# Shaping a minibinder against an HPt domain-containing protein from Harpellales

Target, the HPt domain-containing protein: MQDSEILDHNIFNQLVEMDDDEHVFLSQLILNYFKHAETTFDKIRYCINTGDLDQLSRLGHSLKGSSASIGLTRMKQACERLQVLGKYKEQVDSNMPDEYLIEAAKIELKATEIEYKRVEEMFIYFFENQ

Starting minibinder: MDKKKREKAMSLVRKIIAFFAPQFDDDDDDDDDDDIAFFIVKAIIKYFRLRMGFNPDELKYIEKEIYDAIRDYKSKRNFFNKKKKKKKKK

The predicted pose of the binder on its target:
Amino acid sequence: MQDSEILDHNIFNQLVEMDDDEHVFLSQLILNYFKHAETTFDKIRYCINTGDLDQLSRLGHSLKGSSASIGLTRMKQACERLQVLGKYKEQVDSNMPDEYLIEAAKIELKATEIEYKRVEEMFIYFFENQ
Amino acid sequence: MDKKKREKAMSLVRKIIAFFAPQFDDDDDDDDDDDIAFFIVKAIIKYFRLRMGFNPDELKYIEKEIYDAIRDYKSKRNFFNKKKKKKKKK
Repeated sequence: MQDSEILDHNIFNQLVEMDDDEHVFLSQLILNYFKHAETTFDKIRYCINTGDLDQLSRLGHSLKGSSASIGLTRMKQACERLQVLGKYKEQVDSNMPDEYLIEAAKIELKATEIEYKRVEEMFIYFFENQ
Repeated sequence: MDKKKREKAMSLVRKIIAFFAPQFDDDDDDDDDDDIAFFIVKAIIKYFRLRMGFNPDELKYIEKEIYDAIRDYKSKRNFFNKKKKKKKKK
């Protein structure tokens, strides 16, 4: 694996093999993921604007788990970085200024949204070529 | 609900749980596994509704069976993991 793959093919190919020939389960799983991710991005933007680091951590963890479950390795790593930022004062340095953590979260959210766009394009291509 | 329909559905459910179960288990706190379970269960329930023709009562029954199966898996995994980590009690 070069740095990290967008998709863990072991996980994803096993999902494809479990599904029927029409890919109904897989497509529903991926549509649920898109809906969850877009809702979660909206909530994360709100948490950044209000300074709610605890909720940022919970939202990052939730999307990390969903990403991992369908083999989205880079999305998992990006969401984990958001989660760590939200927990930073509790787990690393309670004196870290919130403003610094919020600014870092803005940068990480941008990176996460870029990776999410790659995921969308990958899955659109996959289903168009089935 | 037809017995064969239910048995086929639960066979598929157990395969899906077995596939996803290792991913619940990265030494993370299990508190957030409920979000992952919910995500997967929603996809399963939509599949049963759309492709297997389950009505609302059948879906409610199957949903409970799915969560019970996930909970049973977590109980067995936690017991097994505790035996591996017995040397470092916390």

The structures here are computed, so every effect on binding is a prediction and not a measurement.

## The binder's helices and acidic loop

The first mutant, K46I, scores about level with the starting design. It replaces a positively charged lysine in the binder's second helix with a branched hydrocarbon. Neither version settles into a reliable position on the target, so there are no contacts to compare, and the start remains the working design.

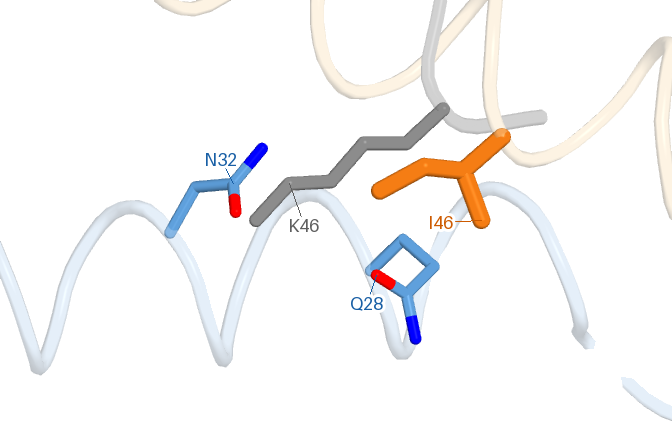
K46I beside target Gln28 and Asn32, with the old side chain gray, the new one orange and target residues blue, as in all the close-ups. These views use one predicted model apiece and draw its polar contacts as dashes; the discussion ignores those that don't recur across predictions.

Combining Q23G, D26Q and I44F gives a mutant that scores below the start. It removes a side chain from helix 1, neutralizes a loop charge and adds an aromatic ring to helix 2. Placement on the target is still uncertain, leaving the decline unexplained.

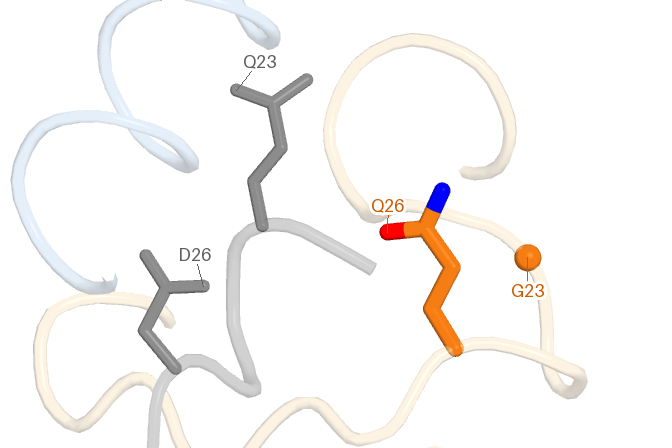
Q23G and D26Q, with the old binder laid onto the new pose and no target residue close enough to draw.

With D32V and K46E, the binder is predicted to bind better, and a defined complex appears. Val32 in its loop rests against target His61 and Ser62, while Glu46 lies against target Gln28. Valine may settle onto a surface more readily than a strongly hydrated aspartate, although either mutation could account for the gain. Both enter the working design.

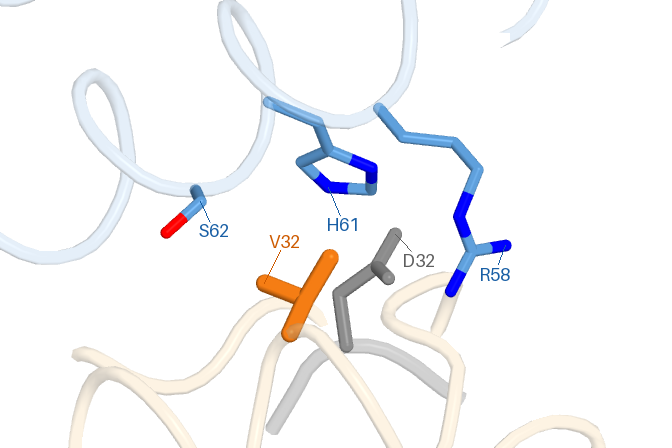
D32V with target Arg58, His61 and Ser62.

E46I alone comes out behind in the prediction. Isoleucine meets target Gln28 just as glutamate does, but binder Asp35 loses target His36 and binder Leu50 loses target Val24. The nonpolar side chain finds no new partner here and seems to disturb the seating of helix 2.

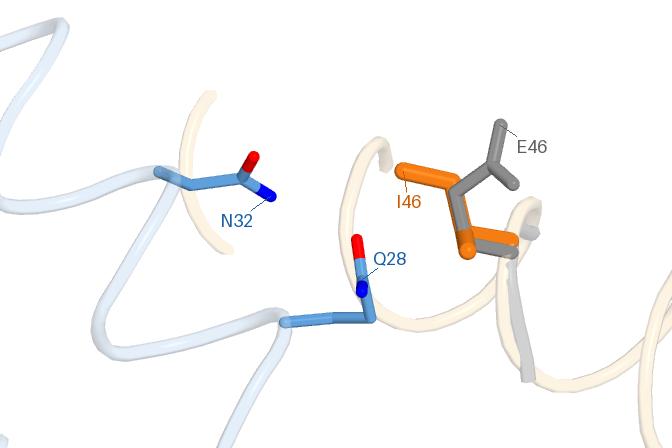
E46I with target Gln28 and Asn32.

Pairing D30I with E46I is also expected to hurt. Binder position 30 has no lasting partner as aspartate or isoleucine, and position 46 stays against target Gln28. Meanwhile, binder Phe39 parts from target Ile70, giving up a hydrophobic contact.

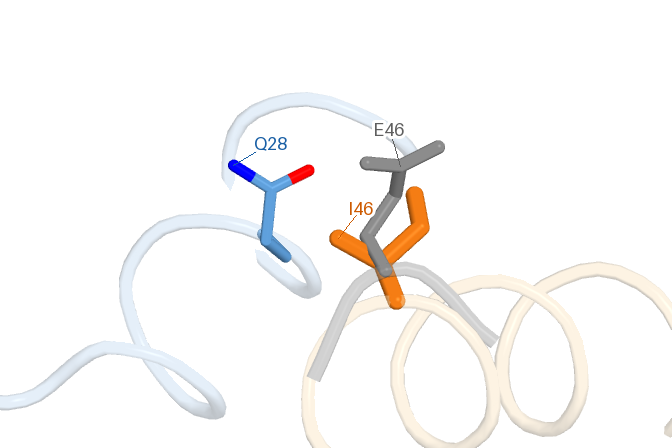
E46I with target Gln28.

The A9G and D30I mutant scores below the working design. Neither position holds a steady contact before or after, yet binder Asp35 separates from target His36. Glycine could loosen helix 1, since it favors helices less than alanine does, but the contacts do not establish a cause.

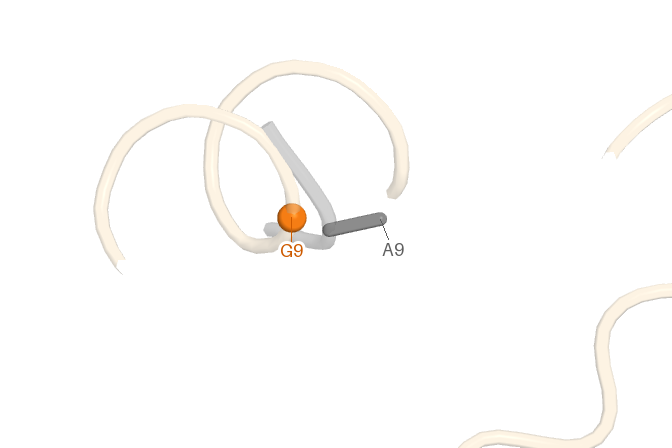
A9G, with no target residue close enough to draw.

## Helix 1 and the far end of helix 2

F20V with Q23G is predicted to bind worse. Binder Phe20 reaches target Leu15, Phe25, Leu29 and Ser69, whereas valine retains only Ser69. Binder Gln23 also lies against Ser69, while glycine merely grazes that residue and target Gly65 and Ala68. The smaller side chains probably leave this partly hydrophobic surface underfilled.

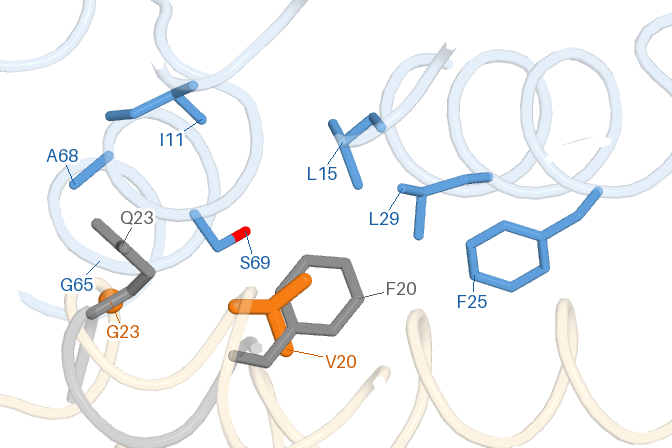
F20V and Q23G with target Ile11, Leu15, Phe25, Leu29, Gly65, Ala68 and Ser69.

Together, F24I, E46I and L50V come out ahead in the prediction and are carried forward. The binder shifts on the target. Ile24 meets target Gly65 and Ser69, where Phe24 has no steady partner. Ile46 adds target Phe25 and Asn32 to its contact with Gln28, and Val50 adds Phe25 to its contact with Val24.

Binder Tyr47 now reaches target Met18, and Arg51 reaches target Asp19 and Asp20. In exchange, binder Ile16, Gln23 and Val32 let go of target Phe25, Ser69 and His61, respectively. Since E46I scores lower on its own, its value seems to depend on a pose that brings the aromatic ring of Phe25 within reach. No single mutation can claim the gain.

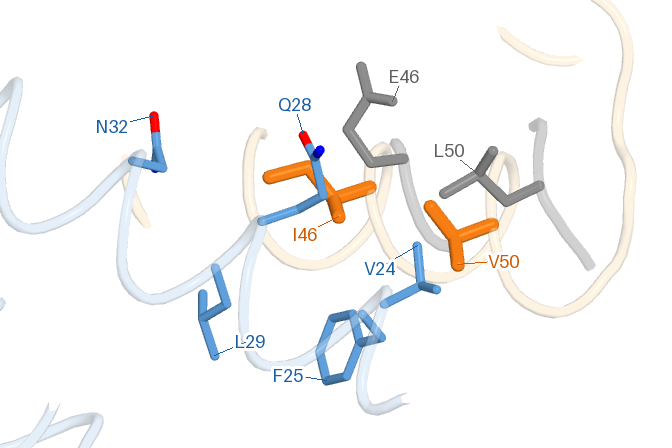
E46I and L50V with target Val24, Phe25, Gln28, Leu29 and Asn32, the old binder laid onto the new pose.

## The loop and its flanking helices

D26H with I36P scores far below the working design, and the complex loses its definition. In the working design, binder Asp26 forms a salt bridge with target Lys76, and Ile36 fits against target His61, Ser62 and Gly65. Histidine removes the negative charge, while proline alters both the side chain and the backbone near the start of helix 2.

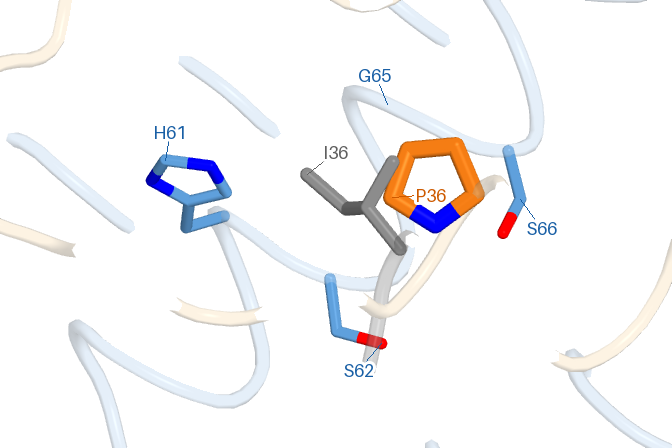
I36P with target His61, Ser62, Gly65 and Ser66.

D26E leaves predicted binding about unchanged and is not adopted. Glutamate keeps the charge but loses the bridge to target Lys76, and binder Ile24 leaves target Ser69. Binder Gln23 picks up Ser69, and Val32 gains target Arg58 and His61. The bridge appears dispensable, which casts suspicion on the proline in the previous mutant.

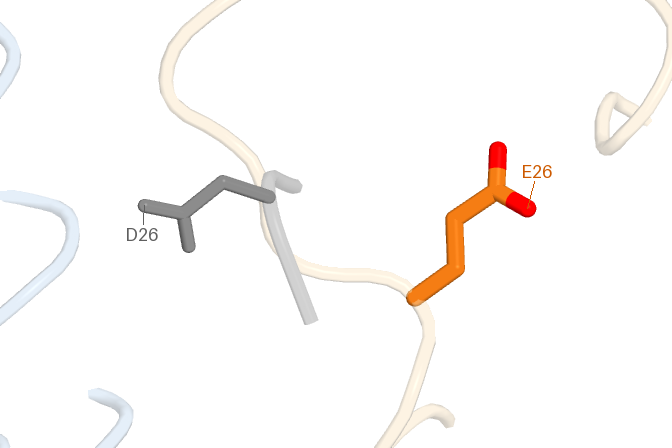
D26E, with the old binder laid onto the new pose and no target residue close enough to draw.

The triple mutant D27E, D30A and F39V is predicted to bind much worse and has no dependable pose. Binder Asp27 ordinarily pairs with target Lys64, though close to the like charge of target Glu80, and Asp30 has no steady partner. Binder Phe39 lies against target Tyr33 and Ser66, a reach that valine probably cannot match.

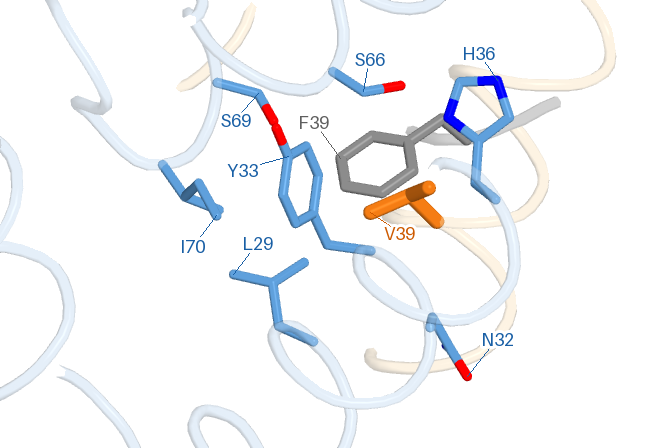
F39V with target Leu29, Asn32, Tyr33, His36, Ser66, Ser69 and Ile70.

I16Q and Q23Y fall far behind in the prediction. Position 16 still meets target Met18 and position 23 still meets target Ile11, but their neighbors suffer: binder Phe19 and Phe20 leave target Leu15, and Ile24 leaves target Gly65. Binder Val32 gains target His61, and Arg51 gains a hydrogen bond to the backbone of target Asp19. Neither appears to compensate for the lost hydrophobic packing of helix 1.

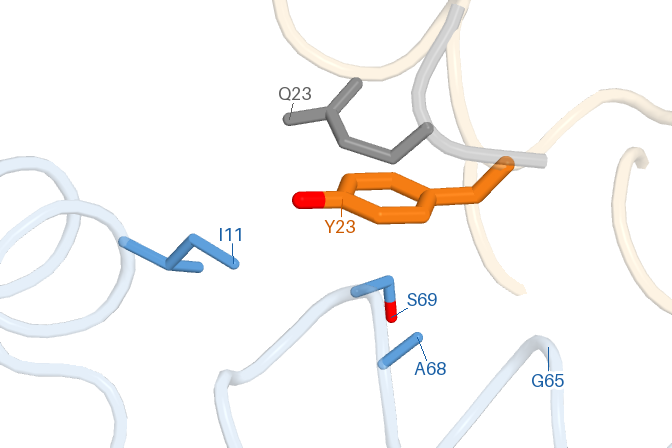
Q23Y with target Ile11, Gly65, Ala68 and Ser69, the old binder laid onto the new pose.

Introducing I16T, D33E and I36E is expected to hurt greatly, and no reliable complex remains. Threonine shrinks the side chain that meets target Met18, and Glu33 lengthens the one hydrogen-bonded to target His61. Glu36 puts a charge where isoleucine fits against target His61, Ser62 and Gly65. Burying that charge would be costly, though the effects cannot be separated.

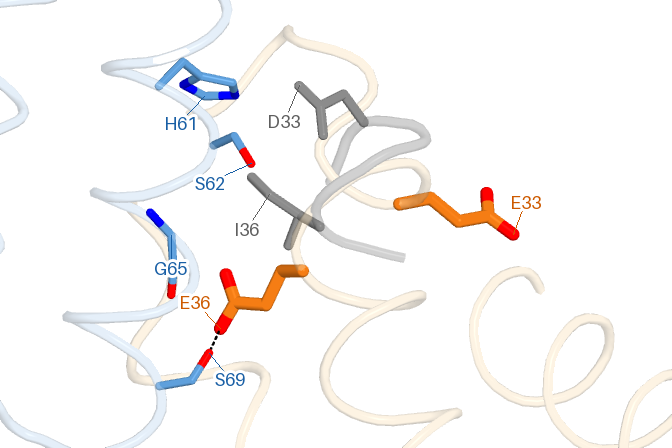
I36E and D33E with target His61, Ser62, Gly65 and Ser69.

F20T with D33H also scores far below the working design and lacks a settled pose. A small polar side chain replaces the binder ring lying on target Leu15 and Ser69, and histidine replaces the carboxylate that hydrogen-bonds to target His61. Both mutants that shrink Phe20 fare poorly, suggesting a need for bulk, although each carries another mutation.

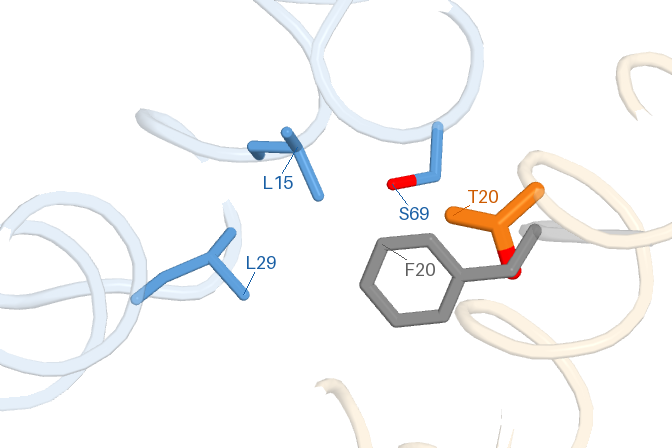
F20T with target Leu15, Leu29 and Ser69.

## Helix 2 and the surrounding positions

For I36L with F39Y, the prediction is much worse binding, in a shifted pose. Leu36 only brushes target Ser69, abandoning isoleucine's place on His61, Ser62 and Gly65. Tyr39 trades target Tyr33 and Ser66 for packing and a backbone hydrogen bond with target Asn32. Binder Ile24 loses target Gly65 and Ser69, and new contacts, such as binder Ile16 with target Phe25, do not make up the difference. Even conservative substitutions seem able to upset this fit.

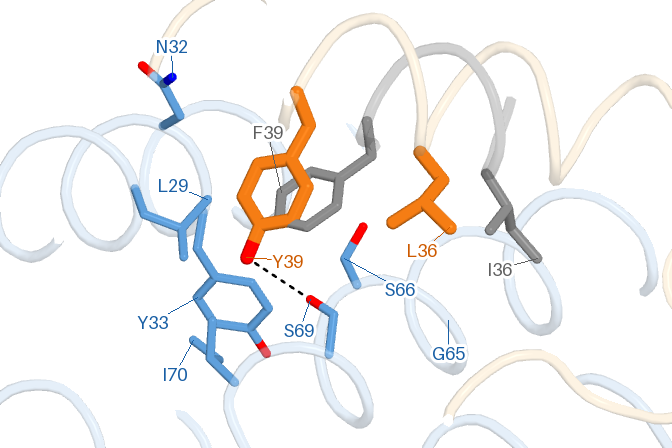
F39Y and I36L with target Leu29, Asn32, Tyr33, Gly65, Ser66, Ser69 and Ile70.

D27E with D57K scores about the same as the working design, which stays as it is. Glu27 gives up both the salt bridge with target Lys64 and the unfavorable proximity to target Glu80, effects that may cancel. Position 57 in helix 3 stays out of steady contact. This tolerance of D27E makes F39V the likelier cause of the earlier loss with D27E, D30A and F39V.

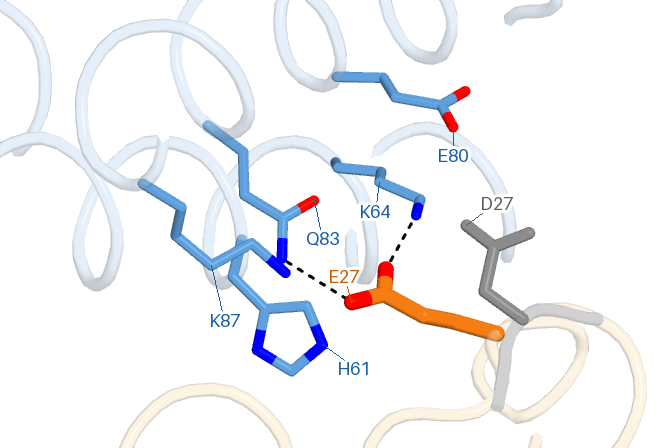
D27E with target His61, Lys64, Glu80, Gln83 and Lys87.

K8D and K42E are expected to help, and both join the working design. Binder Lys42 hardly reaches target Asn32, whereas Glu42 forms a hydrogen bond with it; a carboxylate is a good acceptor for an asparagine amide. Position 8 has no steady partner in either form. The new bond is a plausible explanation, but the two charge reversals are not tested apart.

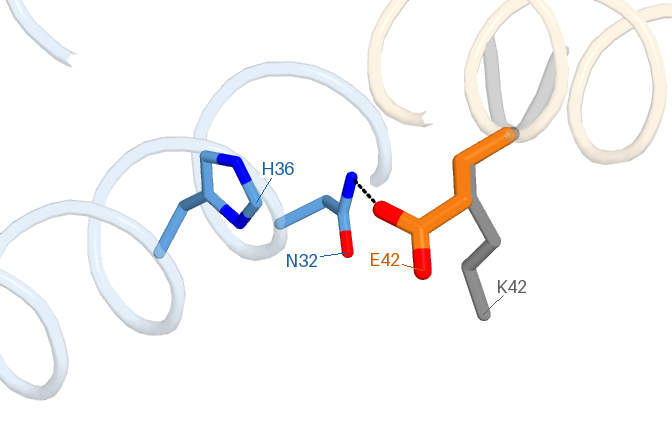
K42E with target Asn32 and His36.

I36L with F39L comes out far behind in the prediction, and the binder moves. Leu36 sits on target Ser69 instead of His61, Ser62 and Gly65. Leu39 exchanges target Tyr33, Ser66 and Ser69 for Asn32 and His36, with a backbone hydrogen bond to Asn32. Helix 1 finds some new partners, but binder Ile16 loses target Met18 and Ile24 again loses target Gly65 and Ser69. Both Leu36 mutants slip similarly, hinting that isoleucine's branching matters, although both also alter Phe39.

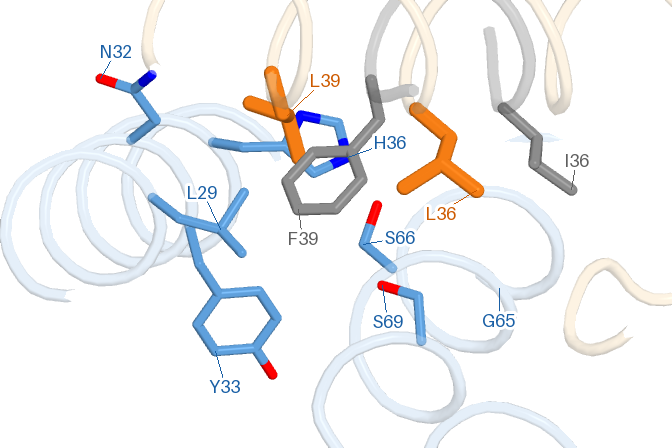
F39L and I36L with target Leu29, Asn32, Tyr33, His36, Gly65, Ser66 and Ser69.

P22D is predicted to bind better and is kept. Neither proline nor aspartate holds a contact with the target, so the effect appears indirect. Binder Phe20 gains target Leu29, Gln23 gains target Ser69, and Asp33 adds a hydrogen bond to target Ser62, while Ile24 loses Ser69 and Ile36 loses target His61. Removing proline's backbone constraint may let the end of helix 1 settle more favorably.

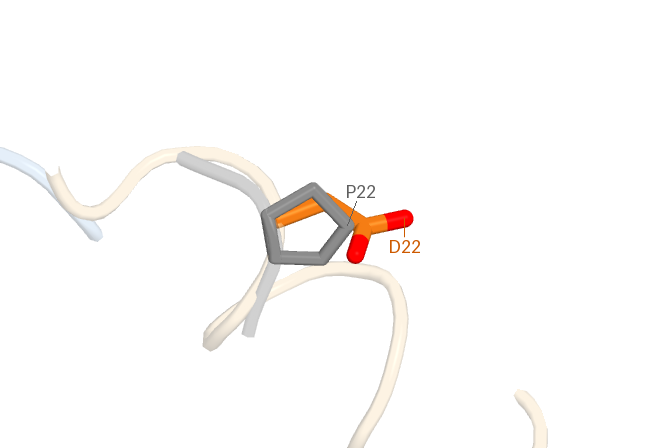
P22D, with no target residue close enough to draw.

## The interface as a whole

The best design carries K8D, P22D, F24I, D32V, K42E, K46I and L50V. It scores far above the start and has a confidently modeled interface.

Final minibinder: MDKKKREDAMSLVRKIIAFFADQIDDDDDDDVDDDIAFFIVEAIIIYFRVRMGFNPDELKYIEKEIYDAIRDYKSKRNFFNKKKKKKKKK

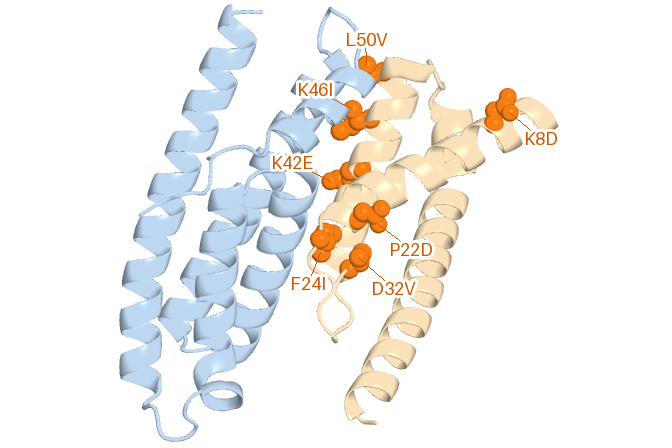
The final complex, with the target pale blue, the binder pale orange and side chains that differ from the start as orange spheres.

The predictions favor a hydrophobic center built from both helices. In helix 1, Ile16 covers target Met18, Phe19 meets target Gln14 and Leu15, and the large ring of Phe20 spans target Leu15, Leu29, Ser69 and Ile70. In helix 2, Phe39 lies against target Tyr33, His36, Ser66 and Ile70. Branched aliphatic residues suit the surrounding surface: Ile24 and Ile36 at target Gly65, and Ile46 and Val50 at target Phe25, which binder Tyr47 also touches.

Polar partners are favored around this center. Binder Asp33 hydrogen-bonds to target His61 and Ser62, Glu42 to target Asn32 and His36, and Arg49 to target Gln28, while Arg51 forms a salt bridge with target Asp20. The salt bridges from loop positions 26 and 27 appear optional, and aspartate is preferred to proline at position 22.

The predictions argue against shrinking Phe20, replacing Ile36 or Phe39, making position 16 polar, or altering Asp33, though all of that evidence comes from combined mutations. They favor hydrophobic side chains where the pose offers a nonpolar partner, as target Phe25 does for Ile46.